# Designing a minibinder against a Paenibacillus dehydrogenase

The starting design is a helical minibinder of 72 residues, set against a dehydrogenase from Paenibacillus (the sequence shown may be a single domain). All structures and outcomes here are computed, and none has been checked by experiment.

Target: MKHSQPLPTARGIRRACSKELYRARKKLGGYIAADLVAKADELYYKKVLLNLPYIVENRSNRKLLADWFDANVCGDIAELWNVEPEALAKAFRDAFGG

Starting design: MSEKLKELLEKLKNEKDQDAKDDLLDEIIKAGGDISLLQEALKESPDDIKDSSKSWDEVMKLFIKFIEEKNQ

Modelled complex:
């Protein structure tokens, strides 16, 4: 059973956040400057750490985690990247599998 | 506070490489720096820091302070 798994490391969380946004960025298309990519990675990482018990408890429920990203993260990154929030949300769900 | 934890905190304060920072953070948590103190530091940081793309510097300062207070 997966819902009693050990907590991820800080390094692992940061790597996962960066990889998930990379995959979403590839689905989204276009060009995003490297410093804006790094800033989004930091923003996402902070939000995951703030909500870590929720994320870990639900790590097998990709739809629920994509809903959480949409509600809590997507708008800020879309503003940072100057893209439509709905386009980013769709790209994230397609890449993440939620 | 242990000498190992003191050493790790000083290294974190001065580290610029992100991979090394992440490894130091994990080592600090193992040495007695509870991850809940990092979450507390995030919650007590100004909204423009904790909810934005801005630097972690203030969060790390609070995190270190909380570790030092807990391990007096």
């Amino acid at each position: 059973m997966k819902h009693s798994q050990p907590l991820p490391t800080a390094r692992g969380i940061r790597r996962a956040c960066s990889k998930e946004l990379y995959r979403a960025r590839k689905k989204l298309g276009g060009y995003i400057a490297a410093d804006l990519v790094a800033k989004a990675d930091e923003l996402y990482y902070k939000k995951v750490l703030l909500n870590l018990p929720y994320i870990v408890e639900n790590r097998s429920n990709r739809k629920l985690l994509a809903d959480w990203f949409d509600a809590n993260v997507c708008g800020d990154i879309a503003e940072l990247w100057n893209v439509e929030p709905e386009a980013l949300a769709k790209a994230f769900r397609d890449a993440f599998g939620g | 506070m242990s000498e190992k934890l003191k050493e790790l905190l000083e290294k974190l304060k001065n580290e610029k490489d992100q991979d090394a920072k992440d490894d130091l953070l994990d080592e600090i948590i193992k040495a007695g720096g509870d991850i809940s103190l990092l979450q507390e530091a995030l919650k007590e940081s100004p909204d423009d820091i904790k909810d934005s793309s801005k630097s972690w510097d203030e969060v790390m300062k609070l995190f270190i302070k909380f570790i030092e207070e807990k391990n007096q």

Helix 2 of the binder faces a basic stretch of the target. Binder D19, D22 and D23 form salt bridges with target R15, R14 and R11, respectively, while D26 hydrogen-bonds to the backbone of target A10. Helices 3 and 4 meet a more hydrophobic patch, where binder L42 and W56 rest against target K46 and L49.

Each variant is built on, and compared with, the working design: the best so far. Replacements always refer to the binder.

## S52A+K54Y

Checked in silico, S52A+K54Y looks like a downgrade. Both binder residues lie in helix 4 and originally hydrogen-bond through their backbones to target K46. Alanine and tyrosine retain those backbone groups, but the variant cannot be placed reliably on the target, leaving the cause open. The starting design stays.

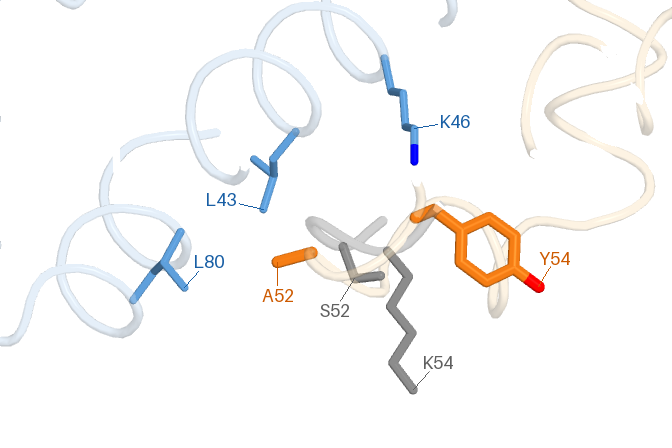
S52A+K54Y near target L43, K46 and L80, with old side chains in gray, new ones in orange and target residues in blue. Throughout, dashed lines are the polar contacts of just the one model drawn; the text counts only contacts that most of the models share.

## L42F+K54F

In silico, L42F+K54F should lower affinity. Binder L42, in helix 3, nestles against target K46, L49 and L50. A rigid ring may crowd that site, though the loss of a positive charge at binder 54 could also matter. No dependable binding geometry emerges, and the pair is dropped.

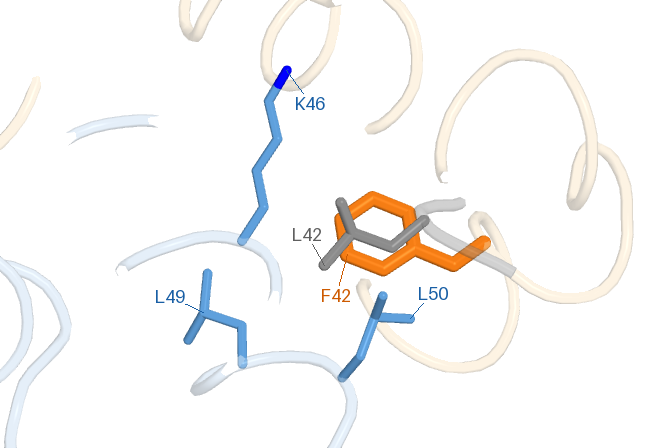
L42F beside target K46, L49 and L50, with the variant overlaid on the earlier design's pose.

## L42Q+D51N

When you put L42Q+D51N into the binder, predicted affinity falls. Glutamine brings a polar amide to a site facing the target's leucines, which may be costly. Binder D51, in a loop, only grazes target L43, K47 and D76, and asparagine removes its charge. The variant's placement is uncertain, and neither replacement is kept.

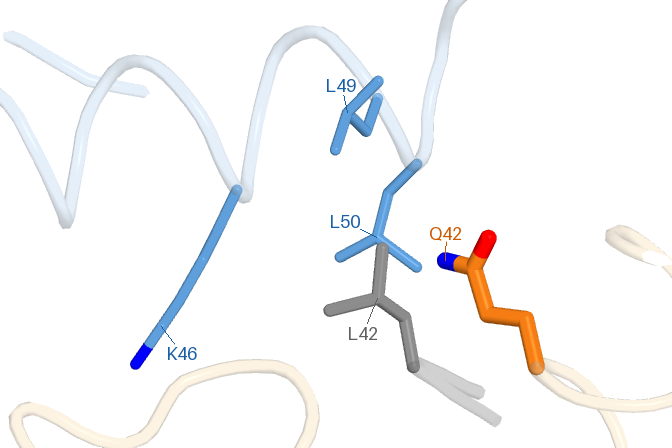
L42Q near target K46, L49 and L50, with the variant superimposed on the earlier design's pose.

## D19S+S52T

The modelled interface after D19S+S52T is plausibly less stable. Serine cannot reproduce the salt bridge from binder D19 to target R15, and threonine adds a branch where binder S52 bonds to target K46. Either could contribute, but there is no trustworthy pose to inspect. The working design is unchanged.

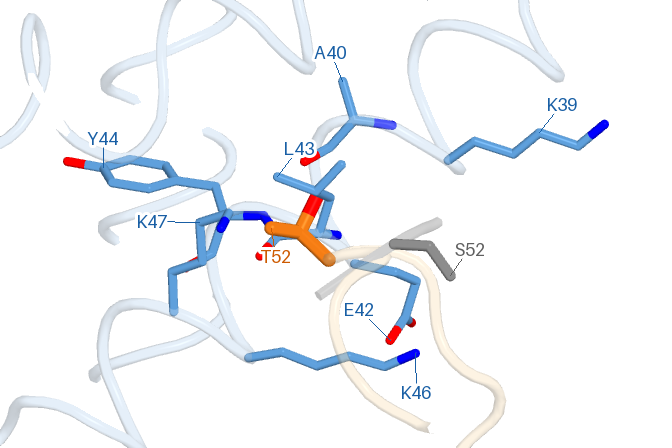
S52T near target K39, E42, L43 and K46, with the variant laid over the earlier design's pose.

## Q18L+S52A

Q18L+S52A is likely a large improvement. In helix 2, binder L18 lies against target R14 as glutamine did, and may better suit the hydrocarbon stem of arginine. Binder A52 trades the backbone bond to target K46 for contact with target K39. Elsewhere, binder D22 gains a hydrogen bond to target Y45, and binder Q39 engages target L50.

The credit cannot be divided, although alanine at 52 is evidently tolerated with this partner. This variant becomes the working design.

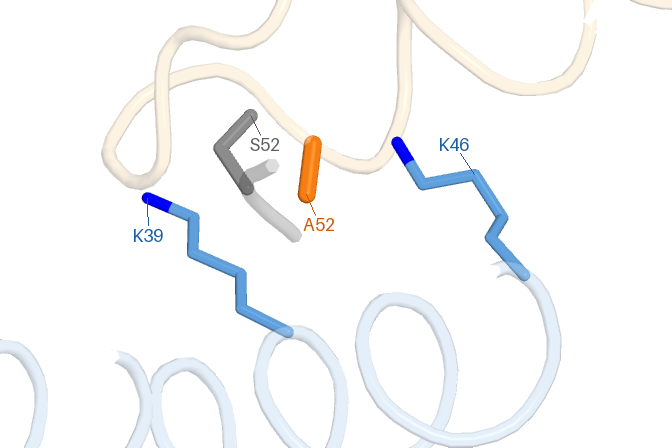
S52A with target K39 and K46, the old binder overlaid on the new pose.

## I35L+S45T

Checked in silico, I35L+S45T looks like an upgrade. Binder position 35, in helix 3, only brushes target L52 before and after, and loop position 45 makes no lasting contact in either form. The contacts do not explain the gain, though leucine generally favors a helix more than isoleucine does. Both replacements are carried forward.

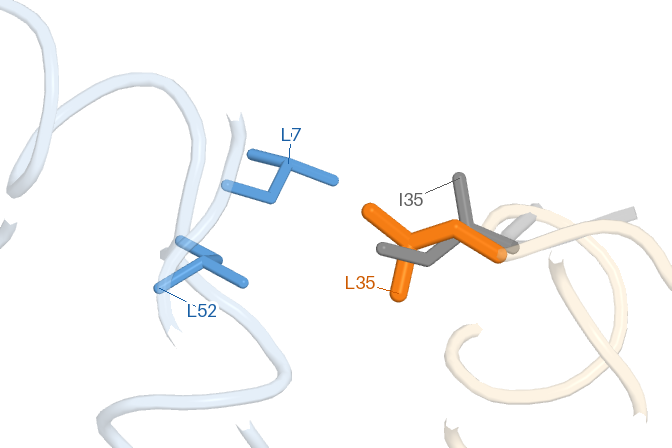
I35L near target L7 and L52.

## D22Y+Q39L

In silico, D22Y+Q39L should lower affinity sharply. Binder D22 pairs with target R14 and hydrogen-bonds to target Y45, while binder Q39 bonds to the backbone of target L49 and L50. Tyrosine lacks the charge and leucine lacks the amide, so anchors on both helices are probably lost. The variant finds no convincing pose and is discarded.

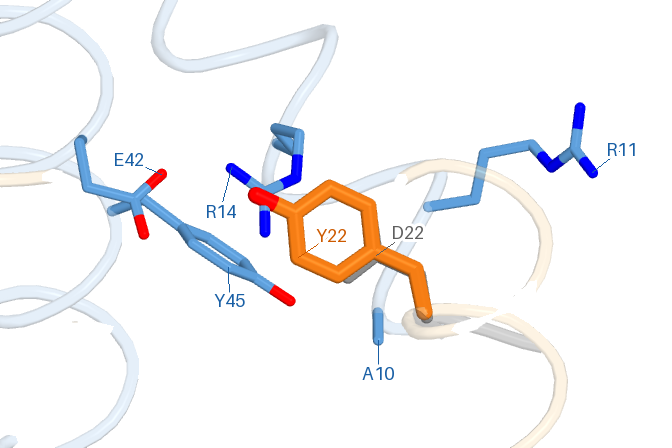
D22Y among target A10, R11, R14 and Y45, with the variant placed on the earlier design's pose.

## L25F+D47E

With L25F+D47E in the binder, predicted affinity falls steeply. In helix 2, phenylalanine makes firmer contact with target A10 than leucine did. In the loop, binder D47 has a salt bridge to target K46, whereas the longer glutamate merely skims target L43 and K46. The ring's bulk or the lost pairing could be responsible, and both replacements are set aside.

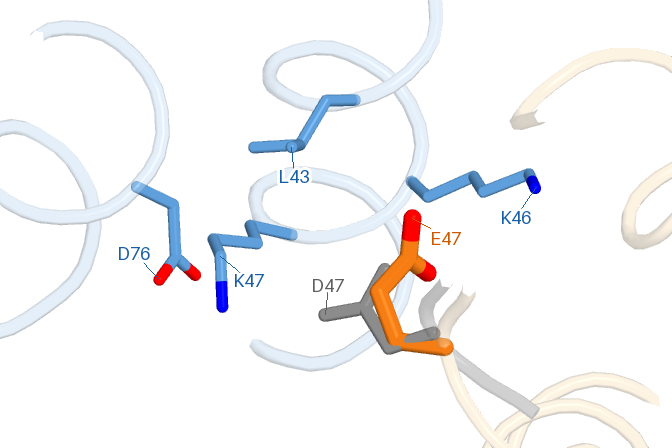
D47E near target L43, K46, K47 and D76.

## D22W

The modelled interface after D22W is plausibly much less stable. Tryptophan spreads across target A10, R14, Y45 and L49, but gives up the salt bridge to R14 and the hydrogen bond to Y45. Binder L18 also loses target R14, and binder D19 loses target R11, although binder D26 gains a bond to the R11 backbone.

This lone replacement suggests that the site needs a compact acid more than extra hydrophobic surface, which also fits the variant containing D22Y. Aspartate stays.

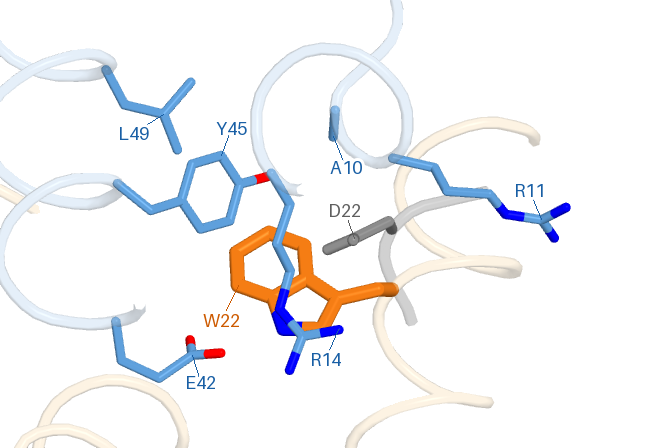
D22W among target A10, R11, R14, Y45 and L49.

## L35W+A52L

L35W+A52L is likely a setback. Both larger side chains add contact: binder W35 leans on target L49 and L52, and binder L52 keeps target K39 while bonding through its backbone to target K46. However, binder D19 loses its salt bridge to target R15, and binder I49 leaves target D76. The bulk may shift the binder's seating, and the pair is not adopted.

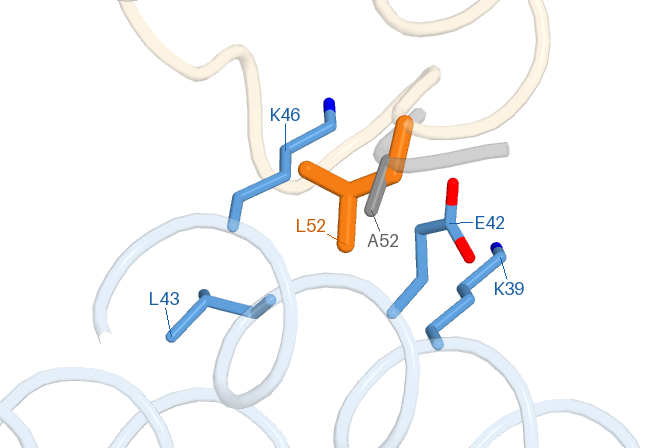
A52L beside target K39, E42, L43 and K46.

## L38W

Checked in silico, L38W looks like a major downgrade. Binder L38, in helix 3, makes only glancing contact with target L49. Tryptophan presses against that residue and hydrogen-bonds to its backbone, but neighboring binder Q39 loses its hold on target L49 and L50. The ring apparently displaces a more useful interaction, so leucine is retained.

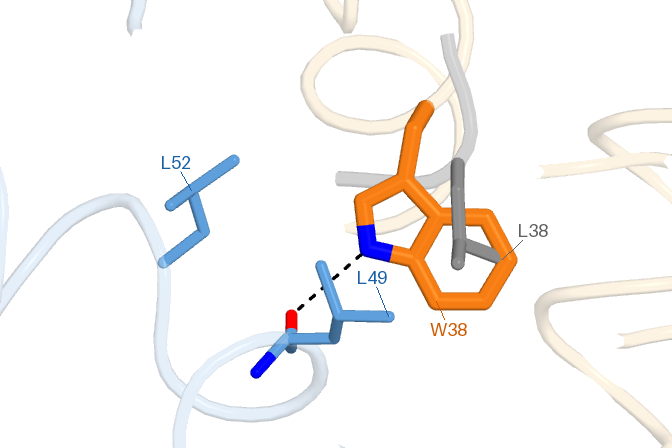
L38W near target L49 and L52, with the old binder superimposed on the new pose.

## L25F+L38E

In silico, L25F+L38E should greatly reduce affinity. The original leucines lightly touch the target, binder L25 at A10 and Y45, and binder L38 at L49. Glutamate puts a charge beside a hydrophobic surface, and phenylalanine appears in another losing pair, though neither is isolated. The binding geometry is unresolved, and the working design stands.

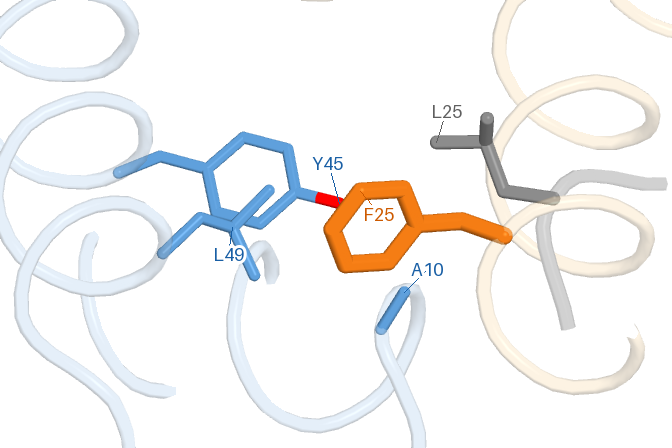
L25F near target A10, Y45 and L49.

## L42I

When you put L42I into the binder, predicted affinity rises substantially. Isoleucine meets the same target residues, K46, L49 and L50, but branches closer to the backbone. Binder I49 gains a backbone hydrogen bond to target K39, and binder A52 reaches target A38. Meanwhile, binder Q39 loses its bond to target L50, binder I49 leaves target D76, and binder D47 loses its salt bridge to target K46, which therefore seems dispensable here.

The new shape plausibly lets the binder settle more snugly. L42I joins the working design.

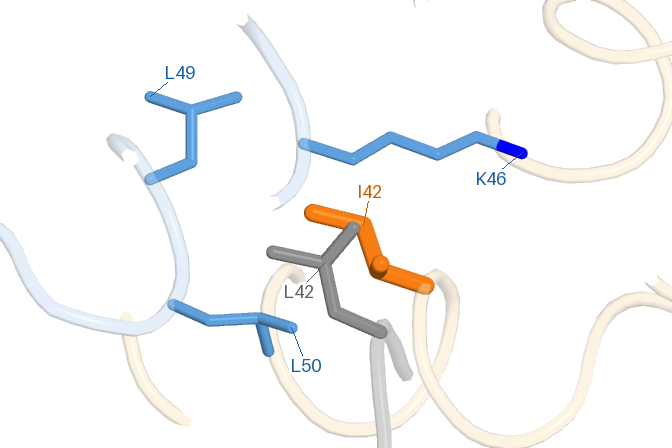
L42I against target K46, L49 and L50.

## D19Y+W56D

The modelled interface after D19Y+W56D is plausibly far less stable. Binder Y19 lies along target R11, R14 and R15, but cannot maintain aspartate's salt bridges to R11 and R15. In helix 4, binder W56 covers target Y45 and K46; aspartate removes that cover and puts a negative charge near target E42. Both changes look chemically unfavorable, and neither is kept.

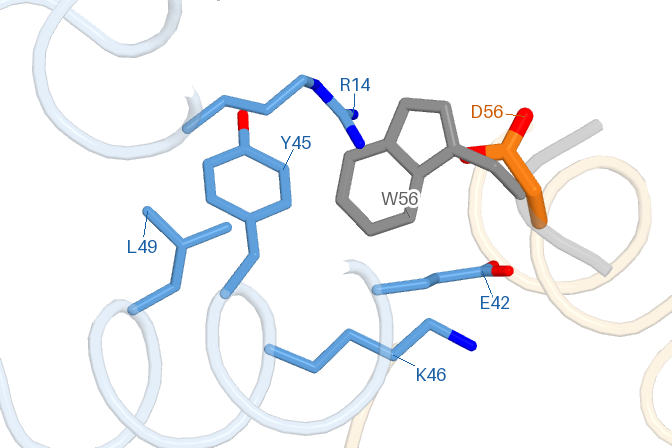
W56D near target E42, Y45, K46 and L49.

## L18F+I42V

L18F+I42V is likely a severe setback. Binder F18 still rests on target R14. The shorter V42 keeps target K46 and L50 but no longer reaches L49. An underfilled site is a reasonable inference, although the ring at 18 may share the blame. The working design keeps L18 and I42.

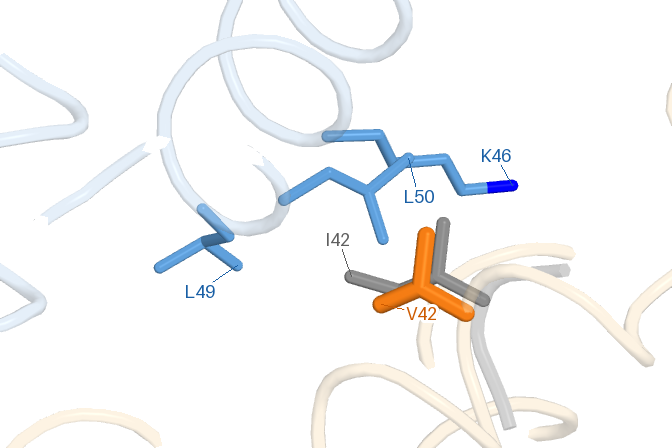
I42V with target K46, L49 and L50.

## D23E

Checked in silico, D23E looks like a downgrade. Either acid at this helix 2 position forms a salt bridge with target R11, so the contacts do not account for the difference. Glutamate's longer, more flexible side chain may cost more to hold in place. Aspartate remains.

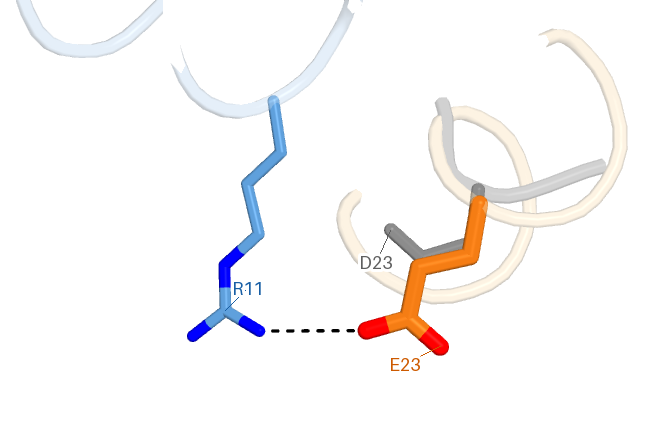
D23E beside target R11.

## The final design

The best design overall carries Q18L+I35L+L42I+S45T+S52A. It is predicted to bind far better than the starting design, with a confidently modelled interface.

Final sequence: MSEKLKELLEKLKNEKDLDAKDDLLDEIIKAGGDLSLLQEAIKETPDDIKDASKSWDEVMKLFIKFIEEKNQ

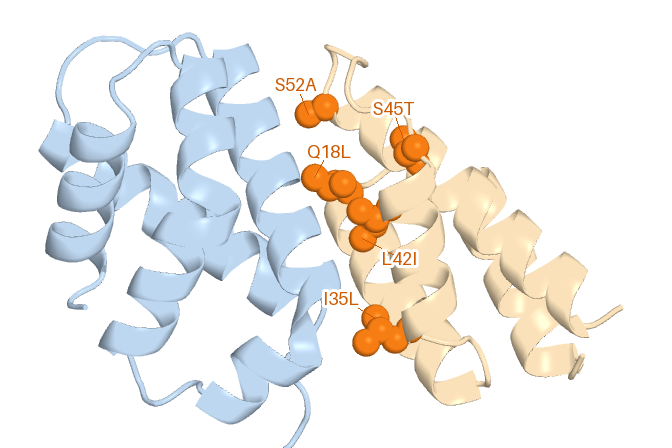
The whole final complex, with the target in pale blue, the binder in pale orange and side chains that differ from the start as orange spheres.

## What this target wants from a binder

At target R11, R14 and R15, the predictions favor short acids: binder D19, D22 and D23, with the most direct evidence at 22 and 23. Binder L18 lies against R14, and binder D26 holds target T9 and A10.

At target K46, L49 and L50, they favor a medium-sized aliphatic side chain at binder 42, with isoleucine ahead of leucine. Around it, the best model has the amide of binder Q39 bonded to the target L49 backbone and binder W56 covering target Y45 and K46. The small binder A52 fits against target A38, K39 and E42, while binder S55 hydrogen-bonds to E42 and K46.

The predictions argue against tryptophan at binder 22 or 38 and against lengthening the acid at 23. With less certainty, since these come from paired replacements, they disfavor aromatics at 18, 19, 25, 35 and 54, a smaller, polar or aromatic residue at 42, and an acid at 38 or 56. Extra contact tends to fare poorly here when it comes at the expense of the polar anchors.